Substitutions in a minibinder against a GntR-type protein

The target is the HTH gntR-type domain-containing protein of Saccharobesus litoralis.

Target sequence: MTMNQVSSIKKQIAEFIRAEIIDGAILSGTRLNEQELADRFGVSKGPIRDVLAILRKEGLVINNGKRGSFVSMALDEDVKRMYEGFSQSIKSYAVKRLKEKANKTDYTLLENHVSKMKIYANSGQFCDFINTYIEFQKYYVYLAGGEDLVNIWSSISIKLMKEYHQQSTMTSDLQEPTQILAEIKQCLSHELIEVTQPLNSQIIRSKISDTKAKFPFNF

Starting binder sequence: DDLREWARDLLREQLRIFAEAFRRAKSQERLRRLFRAFALLFRLLASLRGGGGVSQDEFFDSSDDDLSDDYREFRRVYNRQRRRFRRR

Structure prediction before any mutation:
């Protein structure tokens, strides 16, 4: 057994429980019993405690002292709107940096995530879909602000995914990821064109600014 | 560096938004929930500016004048509304 194998096991358990919480298979307010989870996944309690700590940082689990861990309750509407504002601010900052910093390798990796999401959505594999969606978001947030920004994003946006899915307002619609990919591809193509056509580059840059103003925002 | 400035600007915006929400709060329970929501946002954003583990008062007292002023107004409104609901 290696550290990579143990980390992979914890990651897989976290992904499964996270998907069950977001999907509602584990209801808000449910007590998460460490021994029952350890038995279910065939591991000791140690890995389970680590998984619960991850889910707690994401806002999906609360620690209620001696009473144990519980699936978090729905956000009050006022708090939800504040989370939405934060999430939008993170996305706006990240998209700005992504357009300035993304390269062809970044595009290929993001495109691979979208391709996987399409497969999982079409086959009804929600666990794989939601976790691939989360990794897609983490990638471009990481490009923008490193691990520190990813940690903030995780604390807010994963909880919002639970809220949206349970209110039937989250869809398997890939419109936003596909639009982000298209914007990156366009920026990469314009860079090549600008090298060969200096006069037209001024017009192209103006159109890019106009397109940026037309990005849809999630609320 | 750009991330730290973004965090500062967002903190200022949130202080003003929460102060207005405090003024509109209809109960002590809602006021308390709003204050706790800000405390979460503060912990997240303060860590980006090297403020992990410090109190709100310590963080904002050591901040620039504009940020400190917005925090003082935020606290003043919170305390006024808390006193208002205590009479009930």
């Amino acid at each position: 057994m290696t550290m990579n194998q143990v980390s992979s096991i914890k990651k897989q358990i976290a992904e499964f429980i996270r998907a069950e919480i977001i999907d509602g298979a584990i209801l808000s307010g449910t007590r998460l019993n460490e021994q029952e989870l350890a038995d279910r996944f065939g591991v000791s309690k140690g890995p389970i405690r680590d998984v619960l700590a991850i889910l707690r940082k994401e806002g999906l689990v609360i620690n209620n002292g001696k009473r144990g861990s519980f699936v978090s309750m729905a956000l009050d509407e006022d708090v939800k709107r504040m989370y939405e504002g934060f999430s939008q601010s993170i996305k706006s900052y990240a998209v700005k940096r992504l357009k300035e910093k993304a390269n062809k390798t970044d595009y290929t990796l993001l495109e691979n995530h979208v391709s996987k999401m399409k497969i999982y959505a079409n086959s009804g594999q929600f666990c794989d879909f939601i976790n691939t969606y989360i990794e897609f978001q983490k990638y471009y947030v990481y490009l923008a602000g490193g691990e520190d920004l990813v940690n903030i994003w995780s604390s807010i946006s994963i909880k919002l995914m639970k809220e949206y899915h349970q209110q039937s307002t989250m869809t398997s619609d890939l419109q936003e990821p596909t639009q982000i990919l298209a914007e990156i591809k366009q920026c990469l193509s314009h860079e090549l064109i600008e090298v060969t056509q200096p006069l037209n580059s001024q017009i192209i840059r103006s159109k890019i600014s106009d397109t940026k103003a037309k990005f849809p925002f999630n609320f | 560096d750009d991330l730290r400035e973004w965090a500062r600007d967002l903190l200022r915006e949130q202080l003003r938004i929460f102060a207005e929400a405090f003024r509109r709060a209809k109960s002590q329970e809602r006021l308390r929930r709003l204050f706790r929501a800000f405390a979460l946002l503060f912990r997240l954003l303060a860590s980006l500016r090297g403020g992990g583990g410090v109190s709100q008062d310590e963080f904002f007292d050591s901040s620039d004048d504009d940020l400190s002023d917005d925090y003082r107004e935020f606290r003043r409104v919170y305390n006024r509304q808390r006193r208002r609901f205590r009479r009930r």

All structures and binding effects here are computed with a model, not measured.

Round 1 makes L45->V in the starting design, which is the first reference. Binder L45, on helix 2, rests against target F86. The predicted effect is that binding gets neither stronger nor weaker. Valine still reaches F86, so a smaller hydrophobic side chain appears sufficient. L45 stays.

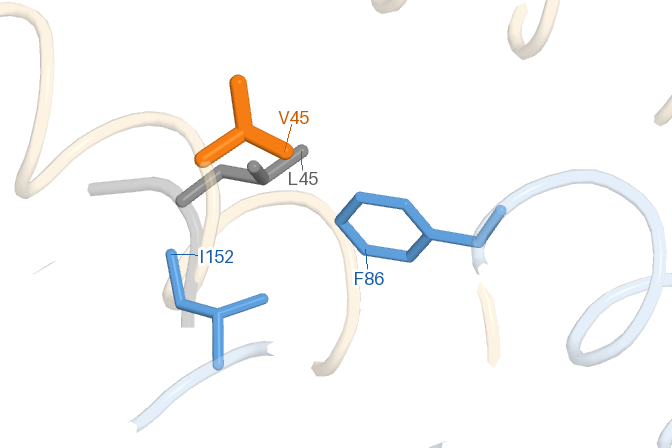
L45->V beside target F86 and I152, with the old side chain gray, the new one orange and target residues blue. Here and below, any dashes link polar atoms that lie close in one sampled model; the text follows the consensus of the predictions, so the two can differ.

Round 2 considers Y78->F on binder helix 4, where the tyrosine has no steady contact with the target. Relative to the reference, predicted affinity is neither raised nor lowered. Phenylalanine makes no lasting contact either, which probably explains why the hydroxyl is dispensable. The substitution is not kept.

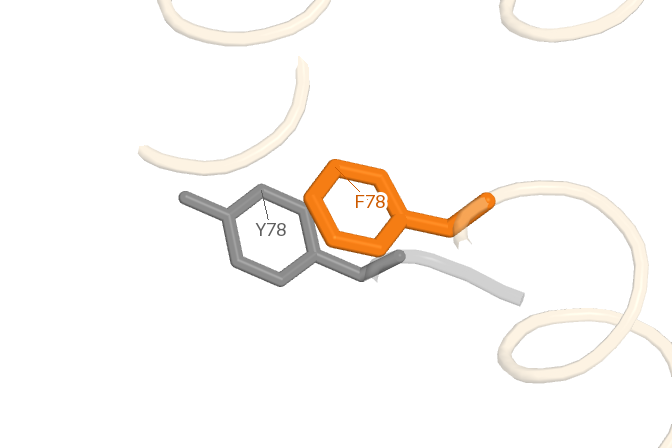
Y78->F, with no target residue near enough to draw.

Round 3 tries R33->E on helix 2. The arginine lies against target D76 and forms a salt bridge with it. Versus the reference, the variant is predicted to bind worse. The model cannot place it on the target with confidence, plausibly because the charge reversal turns attraction to D76 into repulsion. R33 stays.

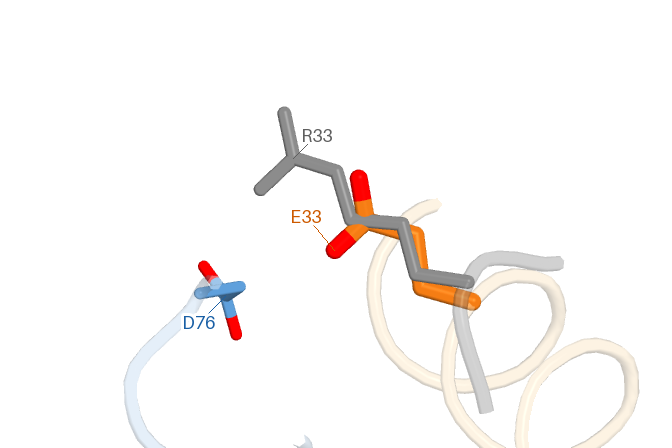
R33->E beside target D76.

Round 4 makes L41->E, replacing a helix 2 leucine that touches target F86. In the model, this seems to favor complex formation strongly over the reference. Glutamate still touches F86, presumably through its methylene groups. Binder L40 gains contact with target I156 and binder L44 with F86, while binder Q14 loses F86. The neighboring leucines may be settling into a better fit, though the contacts do not explain why a charged residue helps so much. This variant becomes the reference.

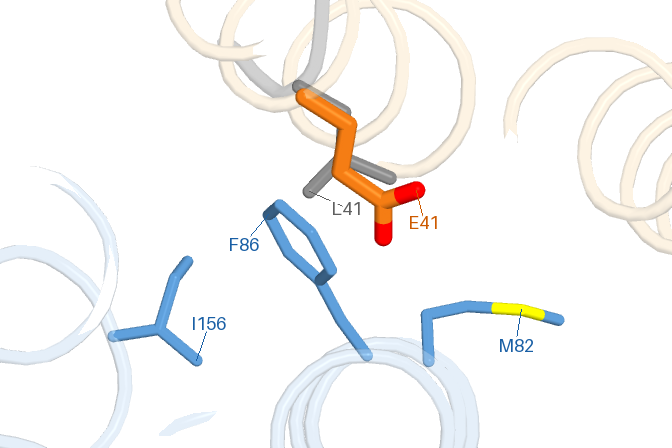
L41->E among target M82, F86 and I156.

Round 5 tests F18->L on helix 1, where the ring leans on target M82. According to the model, the substitution likely disfavors complex formation, and by a wide margin. Leucine keeps M82 and binder A37 gains it, but binder I17 loses M82 and binder L40 loses target I156. The ring's bulk may support the surrounding packing. F18 is retained.

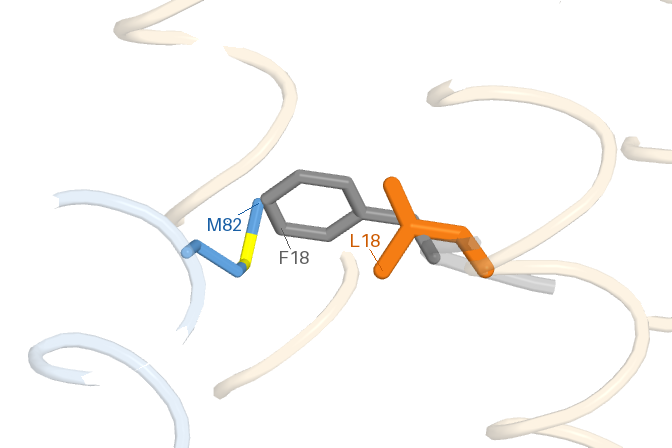
F18->L beside target M82.

Round 6 tries L48->Y on helix 2, where leucine contacts target D148 and I152. With this substitution, predicted affinity falls sharply. No reliable bound arrangement emerges, perhaps because the long, rigid tyrosine does not fit the space that leucine fills. The reference stands.

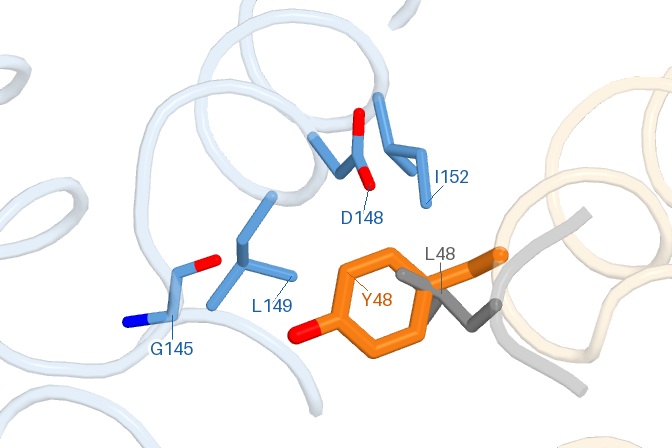
L48->Y near target G145, D148, L149 and I152.

Round 7 makes L40->M, at the helix 2 leucine that now meets target I156. The expected effect is that binding gets weaker. Methionine gives up I156 and only grazes target Y83, suggesting that a branched side chain fills this spot better than a flexible, linear one. L40 stays.

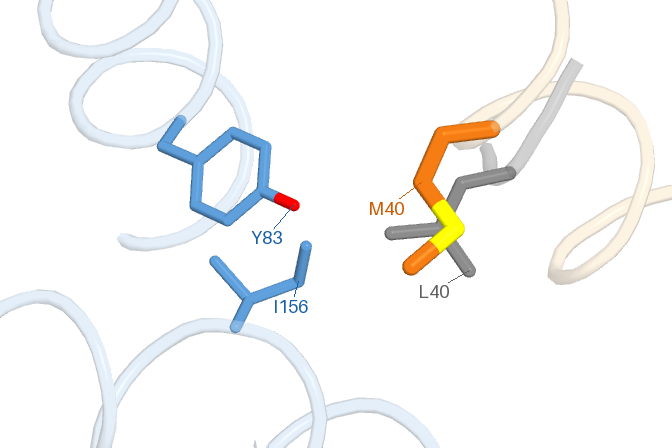
L40->M with target Y83 and I156.

Round 8 considers L3->R on helix 1. Binder L3 nestles against target Y93, G145 and L149 and has a backbone hydrogen bond to Y93. Relative to the reference, computed affinity is greatly lowered. The binder's placement becomes uncertain, probably because this largely nonpolar patch accommodates a long, charged side chain poorly. The substitution is dropped.

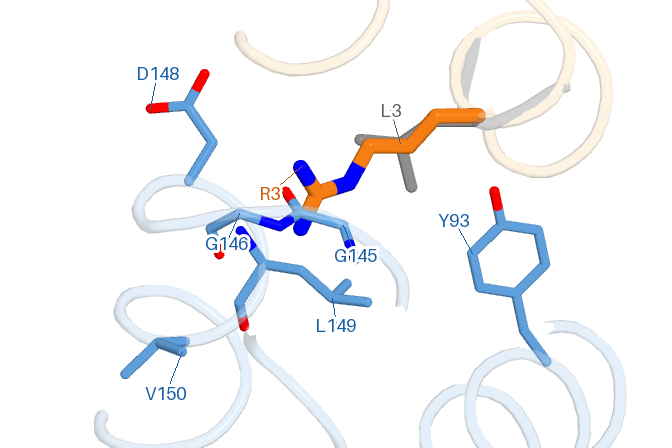
L3->R laid onto the reference pose, near target Y93, G145, D148 and L149.

Round 9 tests W6->D, one turn along helix 1. The tryptophan hydrogen-bonds to target S89 and covers S89, I90, Y93 and L149. Versus the reference, the variant is expected to bind far worse. The model finds no convincing complex. A small, charged aspartate presumably cannot replace the indole's broad nonpolar surface and is costly to bury. W6 stays.

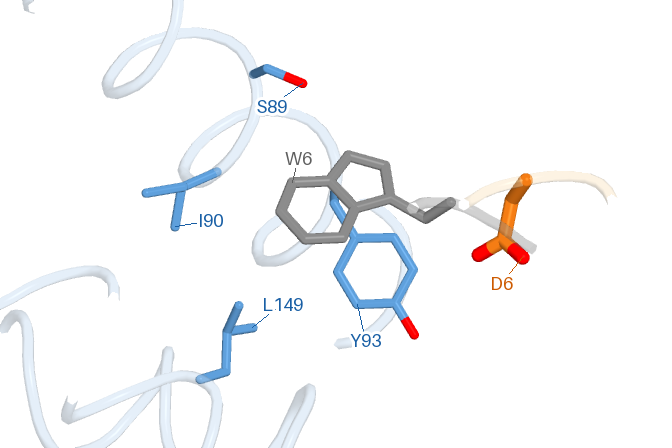
W6->D laid onto the reference pose, with target S89, I90, Y93 and L149.

Round 10 makes L34->H on helix 2, where leucine touches target D78 and M82. In the prediction, this seems to disfavor complex formation heavily. Histidine keeps both contacts, but binder W6 loses its hydrogen bond to target S89, and binder L40 and L44 lose target I156 and S155, respectively. The polar ring may shift the binder enough to loosen distant contacts. L34 is retained.

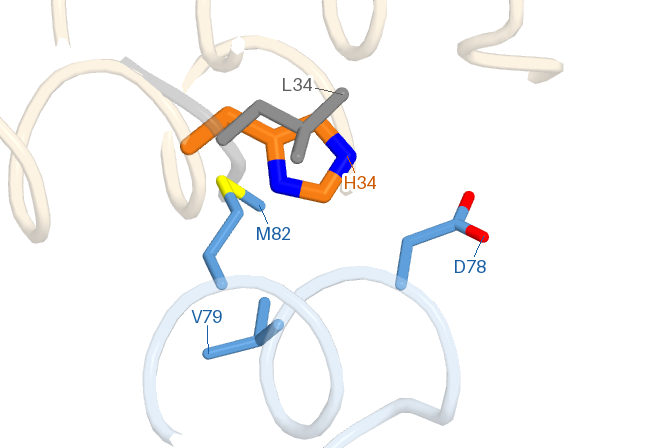
L34->H beside target D78, V79 and M82.

Round 11 tries R33->H, returning to the arginine that pairs with target D76. This is predicted to disfavor complex formation to a large degree. As with glutamate, the bound position is uncertain. Histidine is shorter than arginine and mostly neutral, so both results suggest a need for a positive charge that reaches D76. The reference is unchanged.

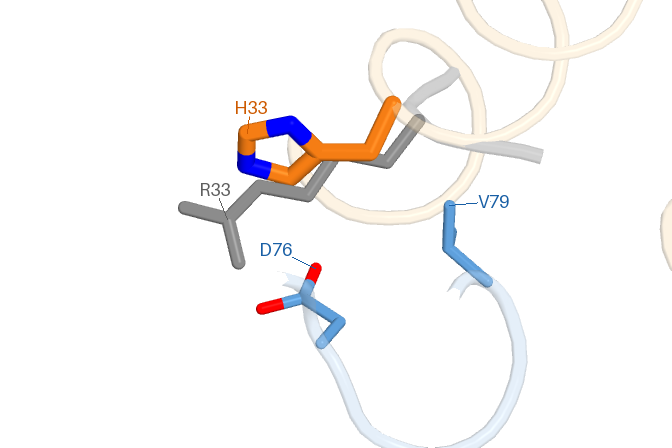
R33->H near target D76 and V79.

Round 12 tests L10->G on helix 1, where leucine sits against target F86 and S89. Where this substitution is made, modelled affinity drops steeply. The binder no longer docks in a well-defined way. Glycine removes the side chain and tends to destabilize helices, and either effect could contribute. L10 stays.

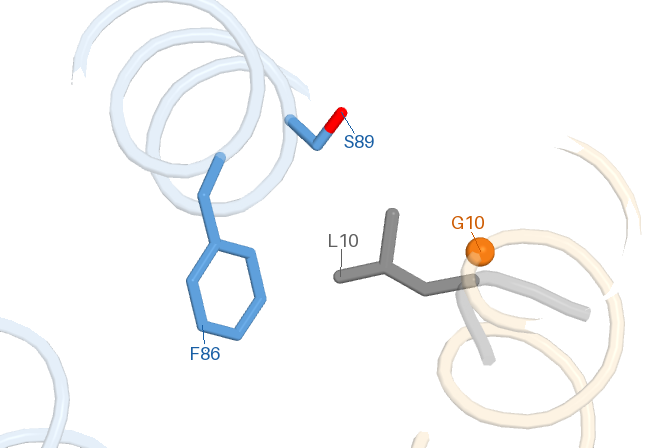
L10->G with target F86 and S89.

Round 13 makes E41->V, replacing the binder glutamate that touches target F86. The predicted effect is that binding gets weaker. Valine keeps F86 and binder W6 gains a hydrogen bond to the backbone of target S89, but binder L40 loses target I156. That contact arrived with glutamate, which again suggests that E41 acts partly through its neighbors. E41 is retained.

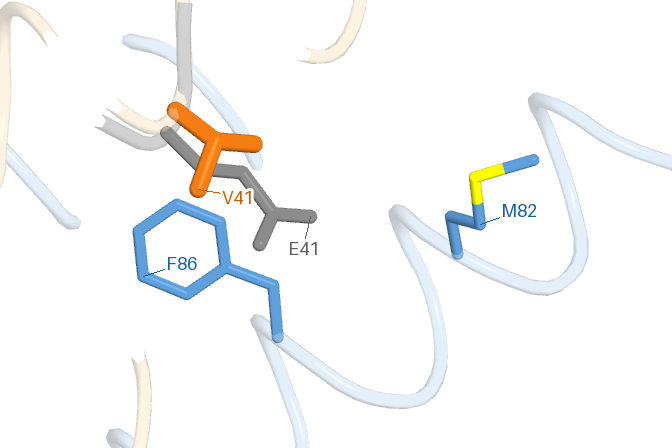
E41->V beside target M82 and F86.

Round 14 considers F18->M, again at the binder ring that meets target M82. Relative to the reference, predicted affinity is much lower. Methionine still touches M82, and binder W6 gains the hydrogen bond to the target S89 backbone. However, binder L40 loses target I156, and binder L44 loses target F86 and S155. As with leucine, being hydrophobic seems insufficient without the ring's size and shape. F18 stays.

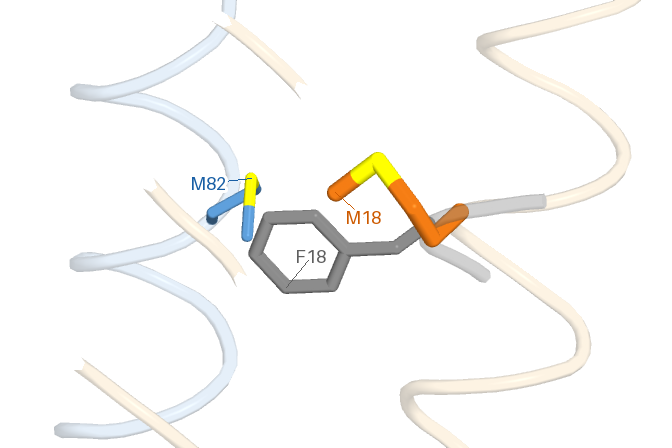
F18->M beside target M82.

Round 15 tries I17->R on helix 1, where isoleucine also contacts target M82. Versus the reference, the variant is predicted to bind better. Arginine keeps M82 and adds a hydrogen bond to the backbone of target R81. Binder Q14 and W6 gain hydrogen bonds to the target backbone at M82 and S89, respectively, and binder R30 comes to rest against target D76. Arginine's aliphatic stem probably stands in for isoleucine while its tip reaches a polar partner. This variant, which also carries E41, becomes the reference.

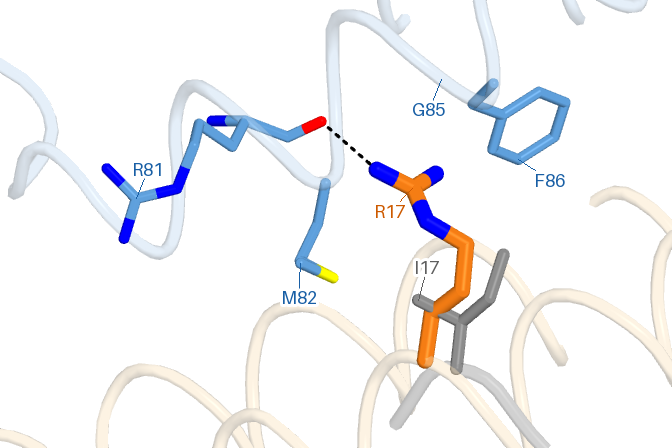
I17->R among target R81, M82, G85 and F86.

Round 16 makes E41->L, restoring the starting residue where glutamate touches target F86. This is expected to disfavor complex formation strongly. Leucine contacts target M82 as well as F86, and binder L40 gains target Y83. Yet hydrogen bonds disappear from binder W6 to target S89, and from binder Q14 and R17 to the target backbone at M82 and R81. Leucine may seat the binder in a way that pulls helix 1 off these partners. E41 stays.

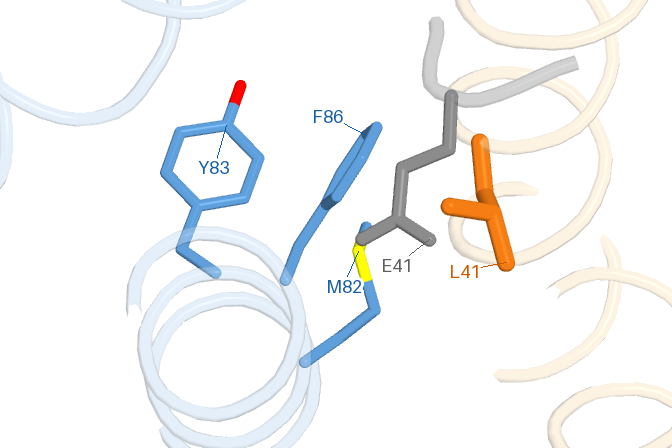
E41->L with target M82, Y83 and F86.

The best design overall is L41->E + I17->R. Its interface is modelled with confidence, and it is predicted to bind far better than the start.

Final binder sequence: DDLREWARDLLREQLRRFAEAFRRAKSQERLRRLFRAFALEFRLLASLRGGGGVSQDEFFDSSDDDLSDDYREFRRVYNRQRRRFRRR

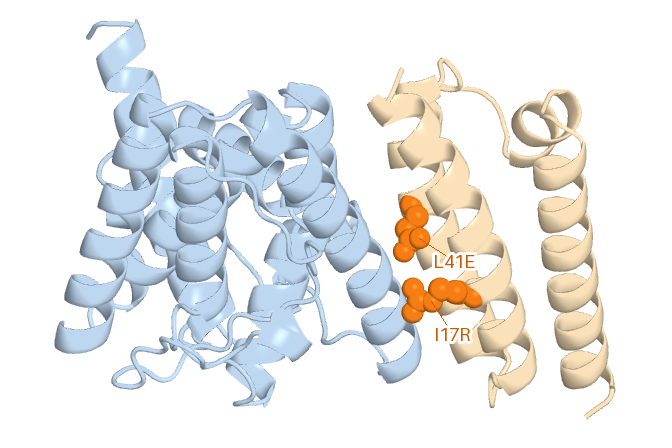
The whole final complex, with the target pale blue, the binder pale orange and the side chains from L41->E + I17->R as orange spheres.

The predictions favor a binder that lays two helices across the target's largely nonpolar helical surface. On binder helix 1, they favor leucine at 3 against target Y93 and L149, tryptophan at 6 over S89, I90, Y93 and L149, leucine at 10 against F86, and an aromatic ring at 18 against M82. On helix 2, they favor leucines at 34, 40 and 48, facing target V79, I156 and I152, respectively. Binder L44 shares this surface but is untested, and position 45 accepts leucine or valine.

Charged residues are favored at particular sites. Binder R33 pairs with target D76, and R17 reaches the target backbone at R81 while still covering M82. Glutamate at binder position 41 outperforms leucine and valine despite lying beside target F86. Salt bridges from binder D2 to target R97 and from binder R30 to target D76 and D78 are modelled but untested.

The predictions argue against arginine at binder position 3, aspartate at 6, glycine at 10, a non-aromatic residue at 18, loss of the positive charge at 33, histidine at 34, methionine at 40 and tyrosine at 48. They also favor judging a substitution across the whole interface, since one that keeps its own contacts can still cost others elsewhere.